A binder for this DUF484 family protein from Betaproteobacteria faces a mixed chemical problem. The site combines nonpolar helical surface, charged side chains and loops with exposed backbone groups. Covering the nonpolar part is favorable, but polar groups that lose their water along the way need new partners.

Target sequence: MLEPLSDNDSQSQSQIEQEELVAHWLLSTPGFFDRHPHLLMSIDLGSSLDGRVLSLQEKQMNVLRNQNRDLNRRTSEMLRFGVENDKTQNLMVKWLEDLCSKRTKDDVIENITHGLNEMFAVGQVEYIKPTDIDEIILDNLNKEIIVGSLPADINFPSIQINEEVGSFALVPLHIHTQKLGAILFISKDISKYTLDTGLVYLEQLGRLAAAALSRFEEE

Starting minibinder, 68 residues: RRRFFFDDDDDDDDDEEAFLEATRATTDILVEIILSARPGDEGFVAFLSLFYREATESIPYYFYKFKI

Predicted complex (target, then binder):
């Protein structure tokens, strides 16, 4: 039994701790409600949406129904992602074949700008030379892709923005110790380029493009 | 583990790290293949595309939307 707390202590915090201990004990004590069936029938678990008192079984059924709805929704999202990702991966293979078949630096740059934009319907894709990128920004690109939504953040001297900027991604072209610049992706969709796990494929694109481009750089 | 209604979100974090590690490891190998080939080497291009297809089929990409 926990010792009572003083009046100056938070009584709400002591009650929360006691409730957690009871919950843990109930979960670790199989058969408790079988041995105490009157608790199962008598405990007031709150009310339904129509104001009726719920039994433990009705409460558990409602939780299970909610879990089922959540699982169904998540499964539908996974199916949609799978279909969309399969299409994207097929395009990635084709793009990669095209990338590695190019025989000049200019053709590689064309493939990572116009070719990539046409294949994936990005909006606008540009190559940014390392000399056009502030050294502070270039050093930050060593660590991560830069995303944003403000056109002023992507005002580089060699490009003209042709699209309304909803979101952008600035993807480094780095290989070993070489900094070959960056690829700038611009989309009208404000939610497309945000910091999340899906950016790993842009990272992959940048690393593969940098590898292909580096084959044409002077020693 | 005695969790009645939900597995906790820690399992989702482990799956995300495994996904990122697999994708980056695949990328590491692809980079080395590209650096080993001469530009326009059709044999290496064919090998690269076959490797990419095989490597990505084992990665559980259904949980994340690709961004390109």
């Amino acid at each position: 039994m926990l010792e009572p707390l003083s009046d100056n202590d938070s009584q709400s915090q002591s009650q929360i701790e006691q409730e957690e201990l009871v919950a843990h004990w109930l979960l670790s004590t199989p058969g408790f409600f079988d041995r105490h069936p009157h608790l199962l029938m008598s405990i007031d678990l709150g009310s339904s949406l129509d104001g009726r008192v719920l039994s433990l079984q009705e409460k558990q059924m409602n939780v299970l129904r909610n879990q089922n709805r959540d699982l169904n929704r998540r499964t539908s999202e996974m199916l949609r992602f799978g279909v969309e990702n399969d299409k994207t991966q097929n395009l990635m293979v084709k793009w990669l074949e095209d990338l590695c078949s190019k025989r000049t630096k200019d053709d590689v740059i064309e493939n990572i700008t116009h070719g990539l934009n046409e294949m994936f319907a990005v909006g606008q894709v540009e190559y940014i030379k390392p000399t056009d990128i502030d050294e502070i920004i270039l050093d930050n690109l060593n660590k991560e892709i830069i995303v944003g939504s403000l056109p002023a953040d992507i005002n580089f001297p060699s490009i003209q923005i042709n699209e309304e900027v909803g979101s952008f991604a600035l993807v480094p072209l780095h290989i070993h110790t070489q900094k070959l610049g960056a690829i700038l992706f611009i989309s009208k969709d404000i939610s497309k380029y945000t910091l999340d796990t899906g950016l790993v494929y842009l990272e992959q694109l940048g690393r593969l493009a940098a590898a292909a481009l580096s084959r044409f750089e002077e020693e | 583990r005695r969790r009645f209604f939900f597995d906790d979100d820690d399992d989702d974090d482990d799956d995300e790290e495994a996904f990122l590690e697999a994708t980056r490891a695949t990328t590491d190998i692809l980079v080395e293949i590209i650096l080993s080939a001469r530009p326009g080497d059709e044999g290496f291009v064919a090998f690269l595309s076959l490797f990419y297809r095989e490597a990505t089929e084992s990665i559980p990409y259904y949980f994340y939307k690709f961004k390109i």

All structures and outcomes here are computed predictions, and real binding may differ.

In the starting model, the binder's first helix lies along target Val200, Gln204, Leu208 and Ala211, with salt bridges to Glu203 and Arg207. Its second helix covers the target from Met92 to Cys100, and its tail runs past target Asn85 to the loop around Lys192. Below, residues numbered up to 68 are the binder's, and higher numbers are the target's. Each mutant is made from, and compared with, the best design so far, called the working design.

## Mutant 1: R2Q and E16F

The pair R2Q and E16F is predicted to match the starting design. Position 2 has no steady target contact either way. Phe16 still rests against target Thr197 but cannot make the hydrogen bond that Glu16 does, which suggests that this bond is dispensable. Neither mutation is kept.

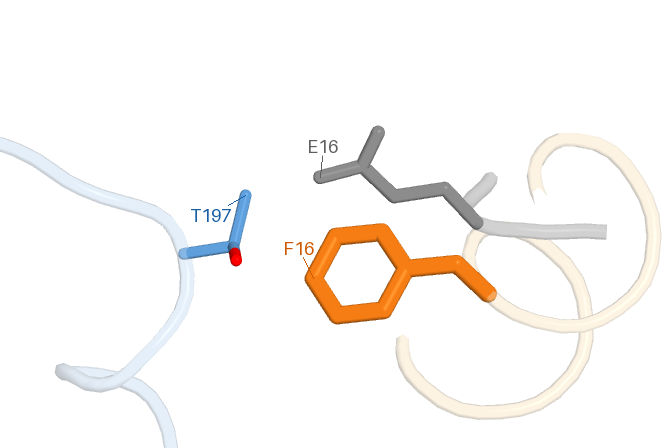
E16F beside target Thr197, with the old side chain gray, the new one orange and the target's residues blue. In every panel, a dashed line is a polar contact in that particular model; some don't hold up in repeat predictions, and the text doesn't count them.

## Mutant 2: D28S and F66L

Binding under D28S and F66L is expected to be preserved. Ser28 replaces the salt bridge to target Arg207 with a hydrogen bond. The smaller Leu66 gives up Thr88 but retains Asn85 and Tyr201. Both seem adequate substitutes, and the working design stays as it is.

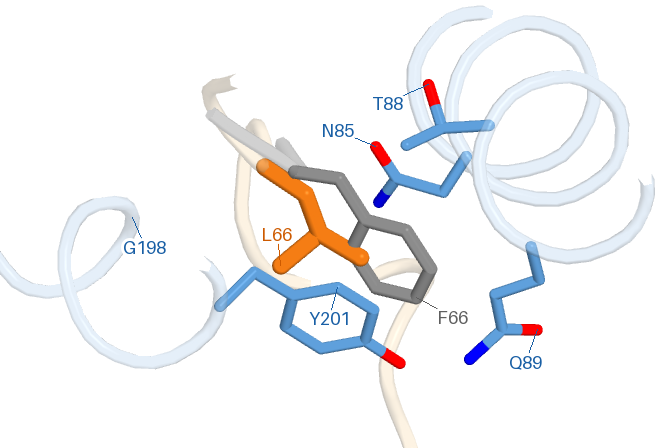
F66L among target Asn85, Thr88, Gln89, Gly198 and Tyr201.

## Mutant 3: F5I and T56F

In the F5I and T56F mutant, predicted recognition of the target is intact. Position 5 makes no lasting contact. Thr56 only grazes target Gln89, whereas Phe56 lies against it, yet the added contact brings no evident gain and the pair is set aside.

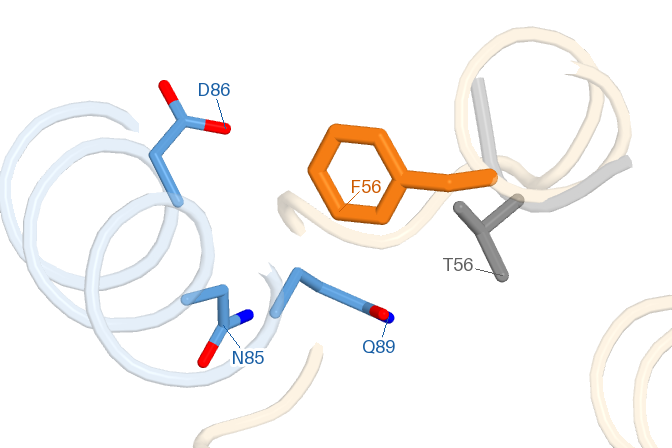
T56F near target Asn85, Asp86 and Gln89.

## Mutant 4: F5R and T56S

With F5R and T56S, computed binding is essentially unchanged. Arg5 finds no steady partner, and serine, small and polar like threonine, remains at the fringe of target Gln89. The starting sequence is still the working design.

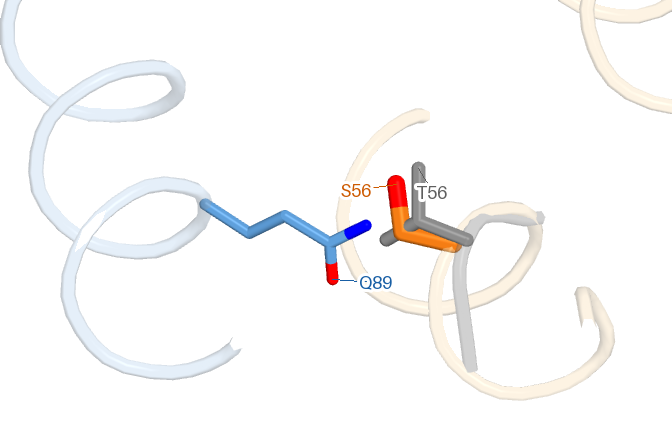
T56S beside target Gln89.

## Mutant 5: V31D and K65M

The combination of V31D and K65M is predicted to fall far below the working design. Beforehand, Val31 sits against target Arg207 and Ala211, and Lys65 against Phe81. The mutant cannot be placed reliably on the target, so its contacts are unknown. Burying a carboxylate where valine sat is a plausible cause, even with an arginine nearby, but K65M may share the blame. Both are discarded.

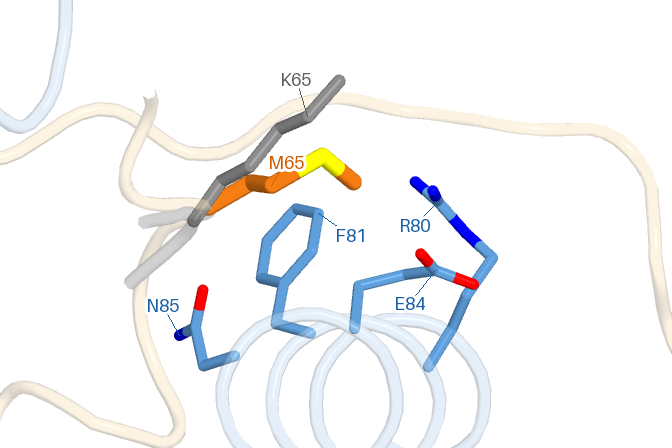
K65M with target Arg80, Phe81, Glu84 and Asn85.

## Mutant 6: R38E and T56I

Binding under R38E and T56I is predicted to improve. Ile56 settles against target Gln89, and binder Thr23 gains contact with Tyr201. Residue 38 only brushes Arg215 before and after, although reversing its charge could ease repulsion. Since Phe56 also reaches Gln89 without benefit, contact alone is not the explanation: isoleucine's shape, the charge reversal or both may matter. Both mutations enter the working design.

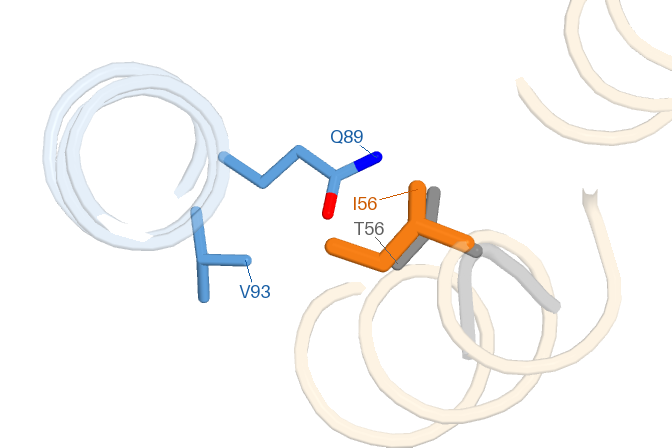
T56I next to target Gln89 and Val93.

## Mutant 7: Y52N and K67V

In the Y52N and K67V mutant, modelled recognition is poorer. Tyr52 spans target Met92, Val93 and Leu96 and hydrogen-bonds to Gln204, while the short Asn52 reaches only Val93. Val67 retains a backbone bond to Gly198 and touches Tyr193, but loses lysine's salt bridge to Asp196 and hydrogen bonds to Lys192 and Thr194. Uncovering the nonpolar patch is probably costly, though this pair cannot separate the two losses. It is dropped.

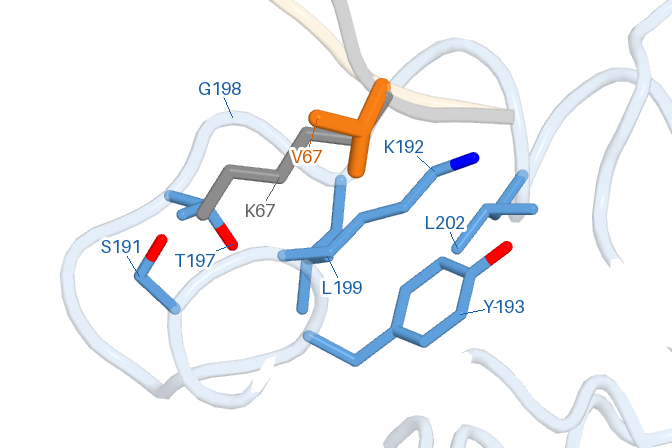
K67V by the target loop containing Lys192, Tyr193 and Gly198.

## Mutant 8: L35H and F66H

With L35H and F66H, computed binding weakens. His35 keeps target Ile175 and His176 and adds a hydrogen bond to Ser214, but leaves Ala211. His66 shifts from Thr88 and Gln89 toward Gly198 and Val200. Histidine is harder to strip of water than either original residue, a cost that new hydrogen bonds may not repay. Neither mutation is kept.

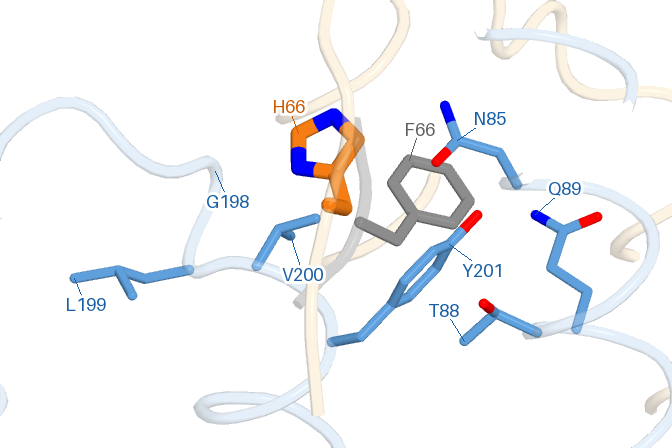
F66H among target Asn85, Thr88, Val200 and Tyr201.

## Mutant 9: S49T and R53Q

Together, S49T and R53Q are expected to perform about as well as the working design. Ser49's hydrogen bond to target Glu97 and Arg53's packing against Val93 both fade to glancing contacts. These interactions apparently add little, perhaps because water readily serves such polar groups. The working design stands.

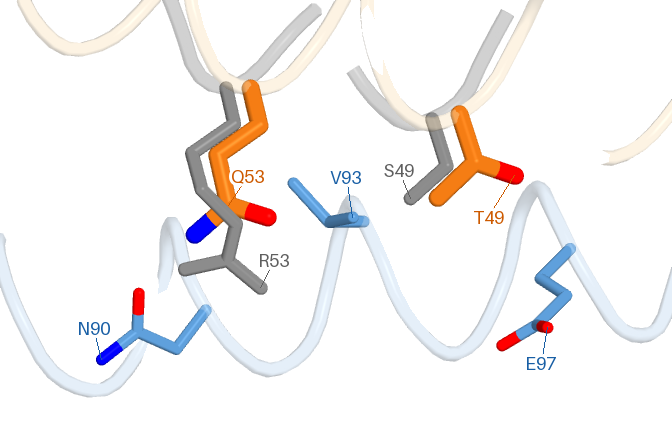
S49T and R53Q opposite target Asn90, Val93 and Glu97.

## Mutant 10: F5R and F19Y

Predicted binding under F5R and F19Y is preserved. Arg5 again has no steady contact. Tyr19 gains a hydrogen bond to target Tyr201 but loses phenylalanine's contacts with Thr197 and Val200. The trade looks even and is not adopted.

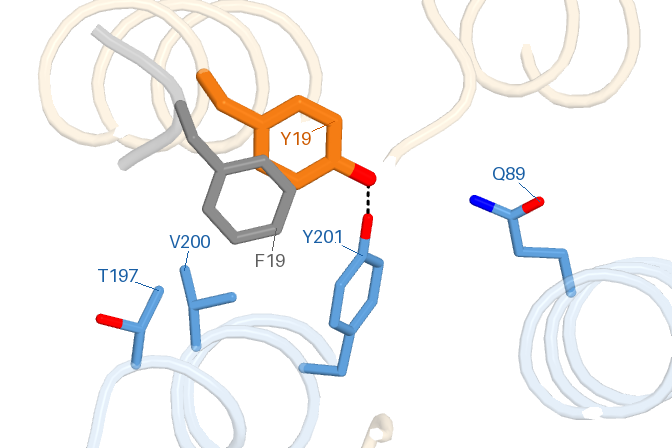
F19Y near target Gln89, Thr197, Val200 and Tyr201.

## Mutant 11: Y64G and F66L

In the Y64G and F66L mutant, recognition is predicted to be better. Gly64 keeps the backbone hydrogen bond to target Asn85, while binder Tyr62 takes over Tyr64's contact with Thr197 and replaces Tyr61 as a backbone partner of Asn85. Leu66 exchanges Thr88 and Gln89 for Gly198, and farther off, binder Arg53 forms a salt bridge with Glu97.

F66L brings no gain alongside D28S, so glycine's flexibility may be what lets the tail settle, although no mutant tests it alone. Both mutations are carried forward.

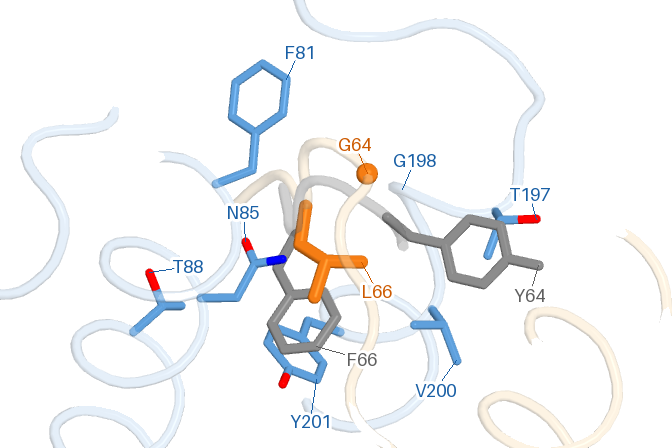
Y64G and F66L with target Phe81, Asn85, Thr197 and Tyr201.

## Mutant 12: V45K and K65W

With V45K and K65W, modelled binding is weaker than the working design's. Lys45 stays against target Glu97 but loses valine's contact with Cys100, as does binder Ile34. Trp65 extends beyond Phe81 to Arg80 and Glu84. Looser packing around Cys100 may outweigh this, or tryptophan may itself suit the tail poorly. The pair is discarded.

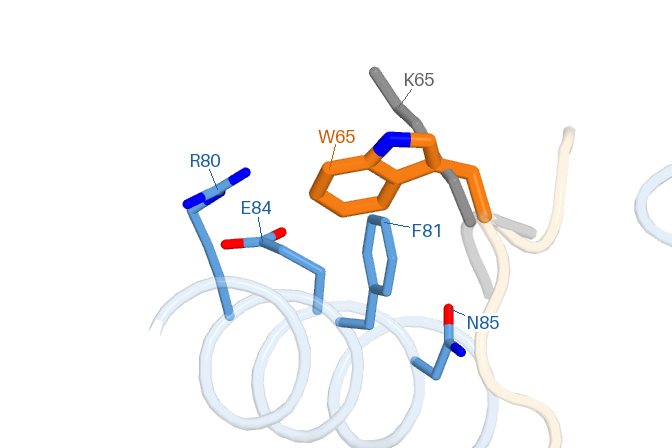
K65W alongside target Arg80, Phe81, Glu84 and Asn85.

## Mutant 13: K65R and K67V

The pair K65R and K67V is predicted to outperform the working design. Where Lys65 simply leans on target Phe81, Arg65 also touches Thr197, forms a salt bridge with Asp189 and hydrogen-bonds to the backbone of Ser191, while its own backbone bonds to Gly198. Val67 again sheds lysine's polar side-chain contacts and lies against Lys192, Tyr193 and Thr197.

Arginine's broad guanidinium group can serve several acceptors, so it plausibly takes over the anchoring of this loop. Valine is evidently acceptable in this company, which points toward Y52N in mutant 7 without proving it responsible. Both mutations join the working design.

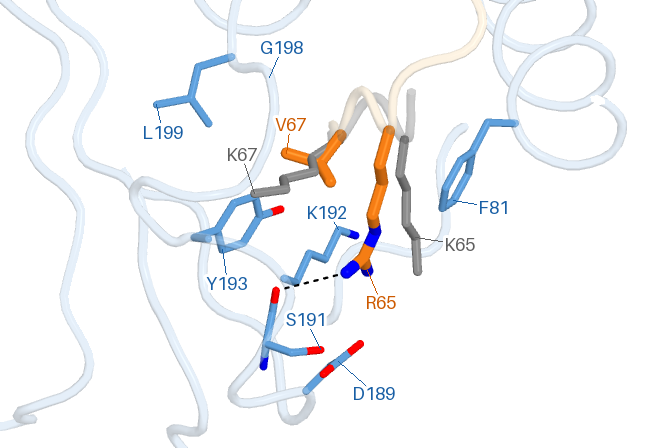
K65R and K67V with target Phe81, Asp189, Ser191, Lys192 and Tyr193.

## Mutant 14: L20T and T23N

Binding under L20T and T23N is expected to hold steady. Thr20 maintains leucine's contact with target Val200, whereas Asn23 loosens from it and only skims the nearby surface. This part of the first helix seems tolerant of small polar residues. Nothing is carried forward.

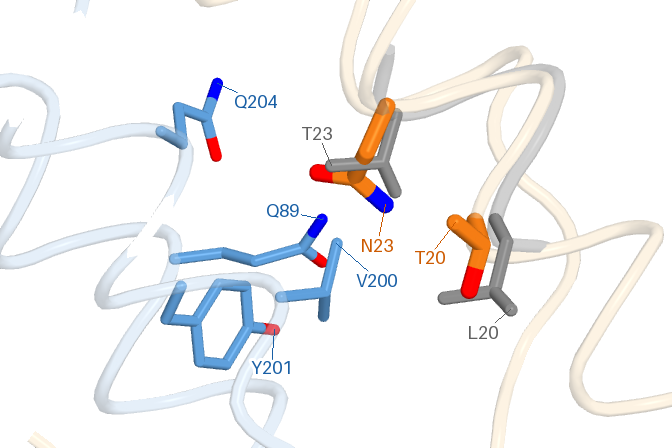
L20T and T23N facing target Gln89, Val200, Tyr201 and Gln204.

## Mutant 15: I34Y and G64D

In the I34Y and G64D mutant, predicted recognition is poorer. Tyr34 keeps isoleucine's partners and adds target Leu96, Leu99 and a backbone bond to Arg215. However, binder Leu30, Val31 and Pro39 lose contact with Leu208, Ala211 and Phe216, respectively, as though the ring props its neighbors away. Asp64 retains the backbone bond to Asn85 but may restrict the tail. Neither is kept.

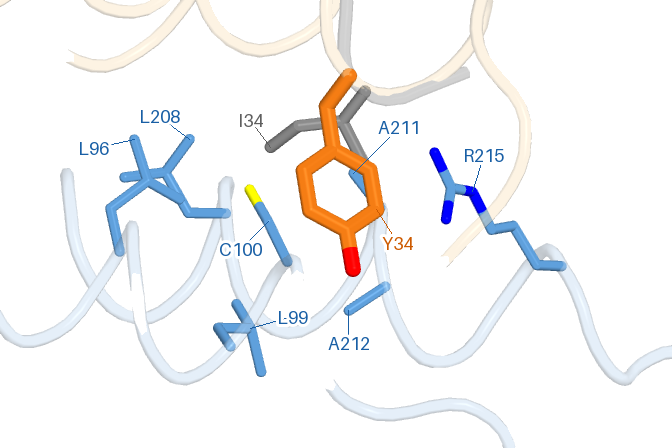
I34Y among target Leu96, Leu99, Cys100, Ala211 and Arg215.

## Mutant 16: D12R and V45I

With D12R and V45I, computed binding is about the same. Position 12 has no steady contact with either charge. Ile45 retains target Glu97 and Cys100 and reaches Ser101, consistent with a nonpolar side chain suiting this spot better than lysine. The working design is unchanged.

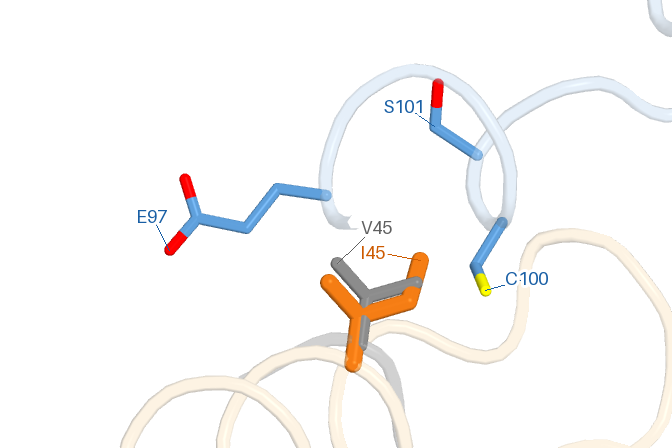
V45I beside target Glu97, Cys100 and Ser101.

## Mutant 17: L20T and F63L

Together, L20T and F63L are predicted to match the working design. Thr20 again holds target Val200. Leu63 loses Gly82 but stays on Met78, suggesting that an aromatic ring is optional here. The pair is not adopted.

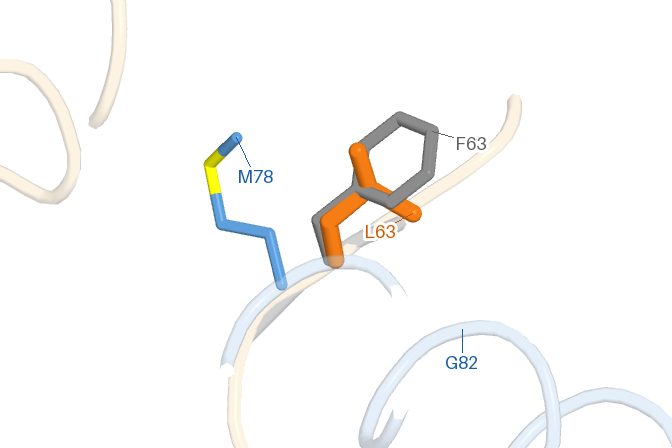
F63L next to target Met78 and Gly82.

## What this target asks of a binder

The best design overall is mutant 13, which carries R38E, T56I, Y64G, K65R, F66L and K67V. It is predicted to bind far better than the start, with a confidently modelled interface.

Final sequence: RRRFFFDDDDDDDDDEEAFLEATRATTDILVEIILSAEPGDEGFVAFLSLFYREAIESIPYYFGRLVI

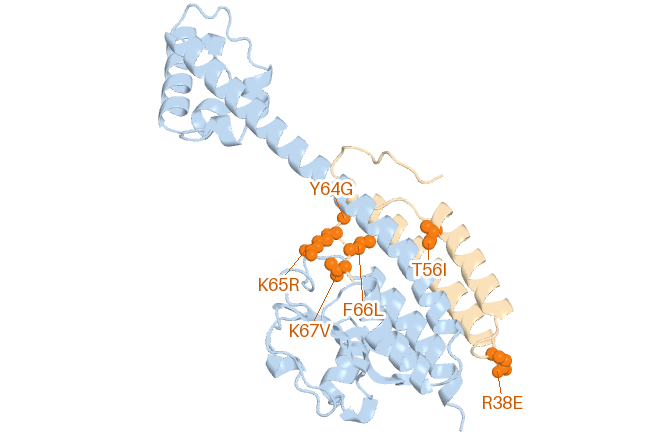
The final complex, with the target pale blue, the binder pale orange and side chains that differ from the start as orange spheres.

The predictions favor a nonpolar core of moderately sized side chains at binder positions 31, 34, 35 and 45, fitted around target Cys100 and Ala211, with Tyr52 covering Met92, Val93 and Leu96. They also favor isoleucine at 56 together with glutamate at 38. In the tail, the preferred arrangement is a flexible Gly64 whose backbone bonds to Asn85, Arg65 reaching Asp189, and aliphatic residues at 66 and 67, while the unmutated Ile68 nestles among Met92, Phe120 and Leu205. Positions 2, 5 and 12 appear free to vary, and 16, 19, 20, 23, 28, 49, 53 and 63 tolerate the replacements tried.

Because the mutations come in pairs, the warnings are inferences. The predictions disfavor charge at 31 or 45, a bulky ring at 34, a short polar residue at 52, and histidines at 35 and 66 together. Extra contacts are no guarantee of better predicted binding, especially when they cost existing nonpolar packing.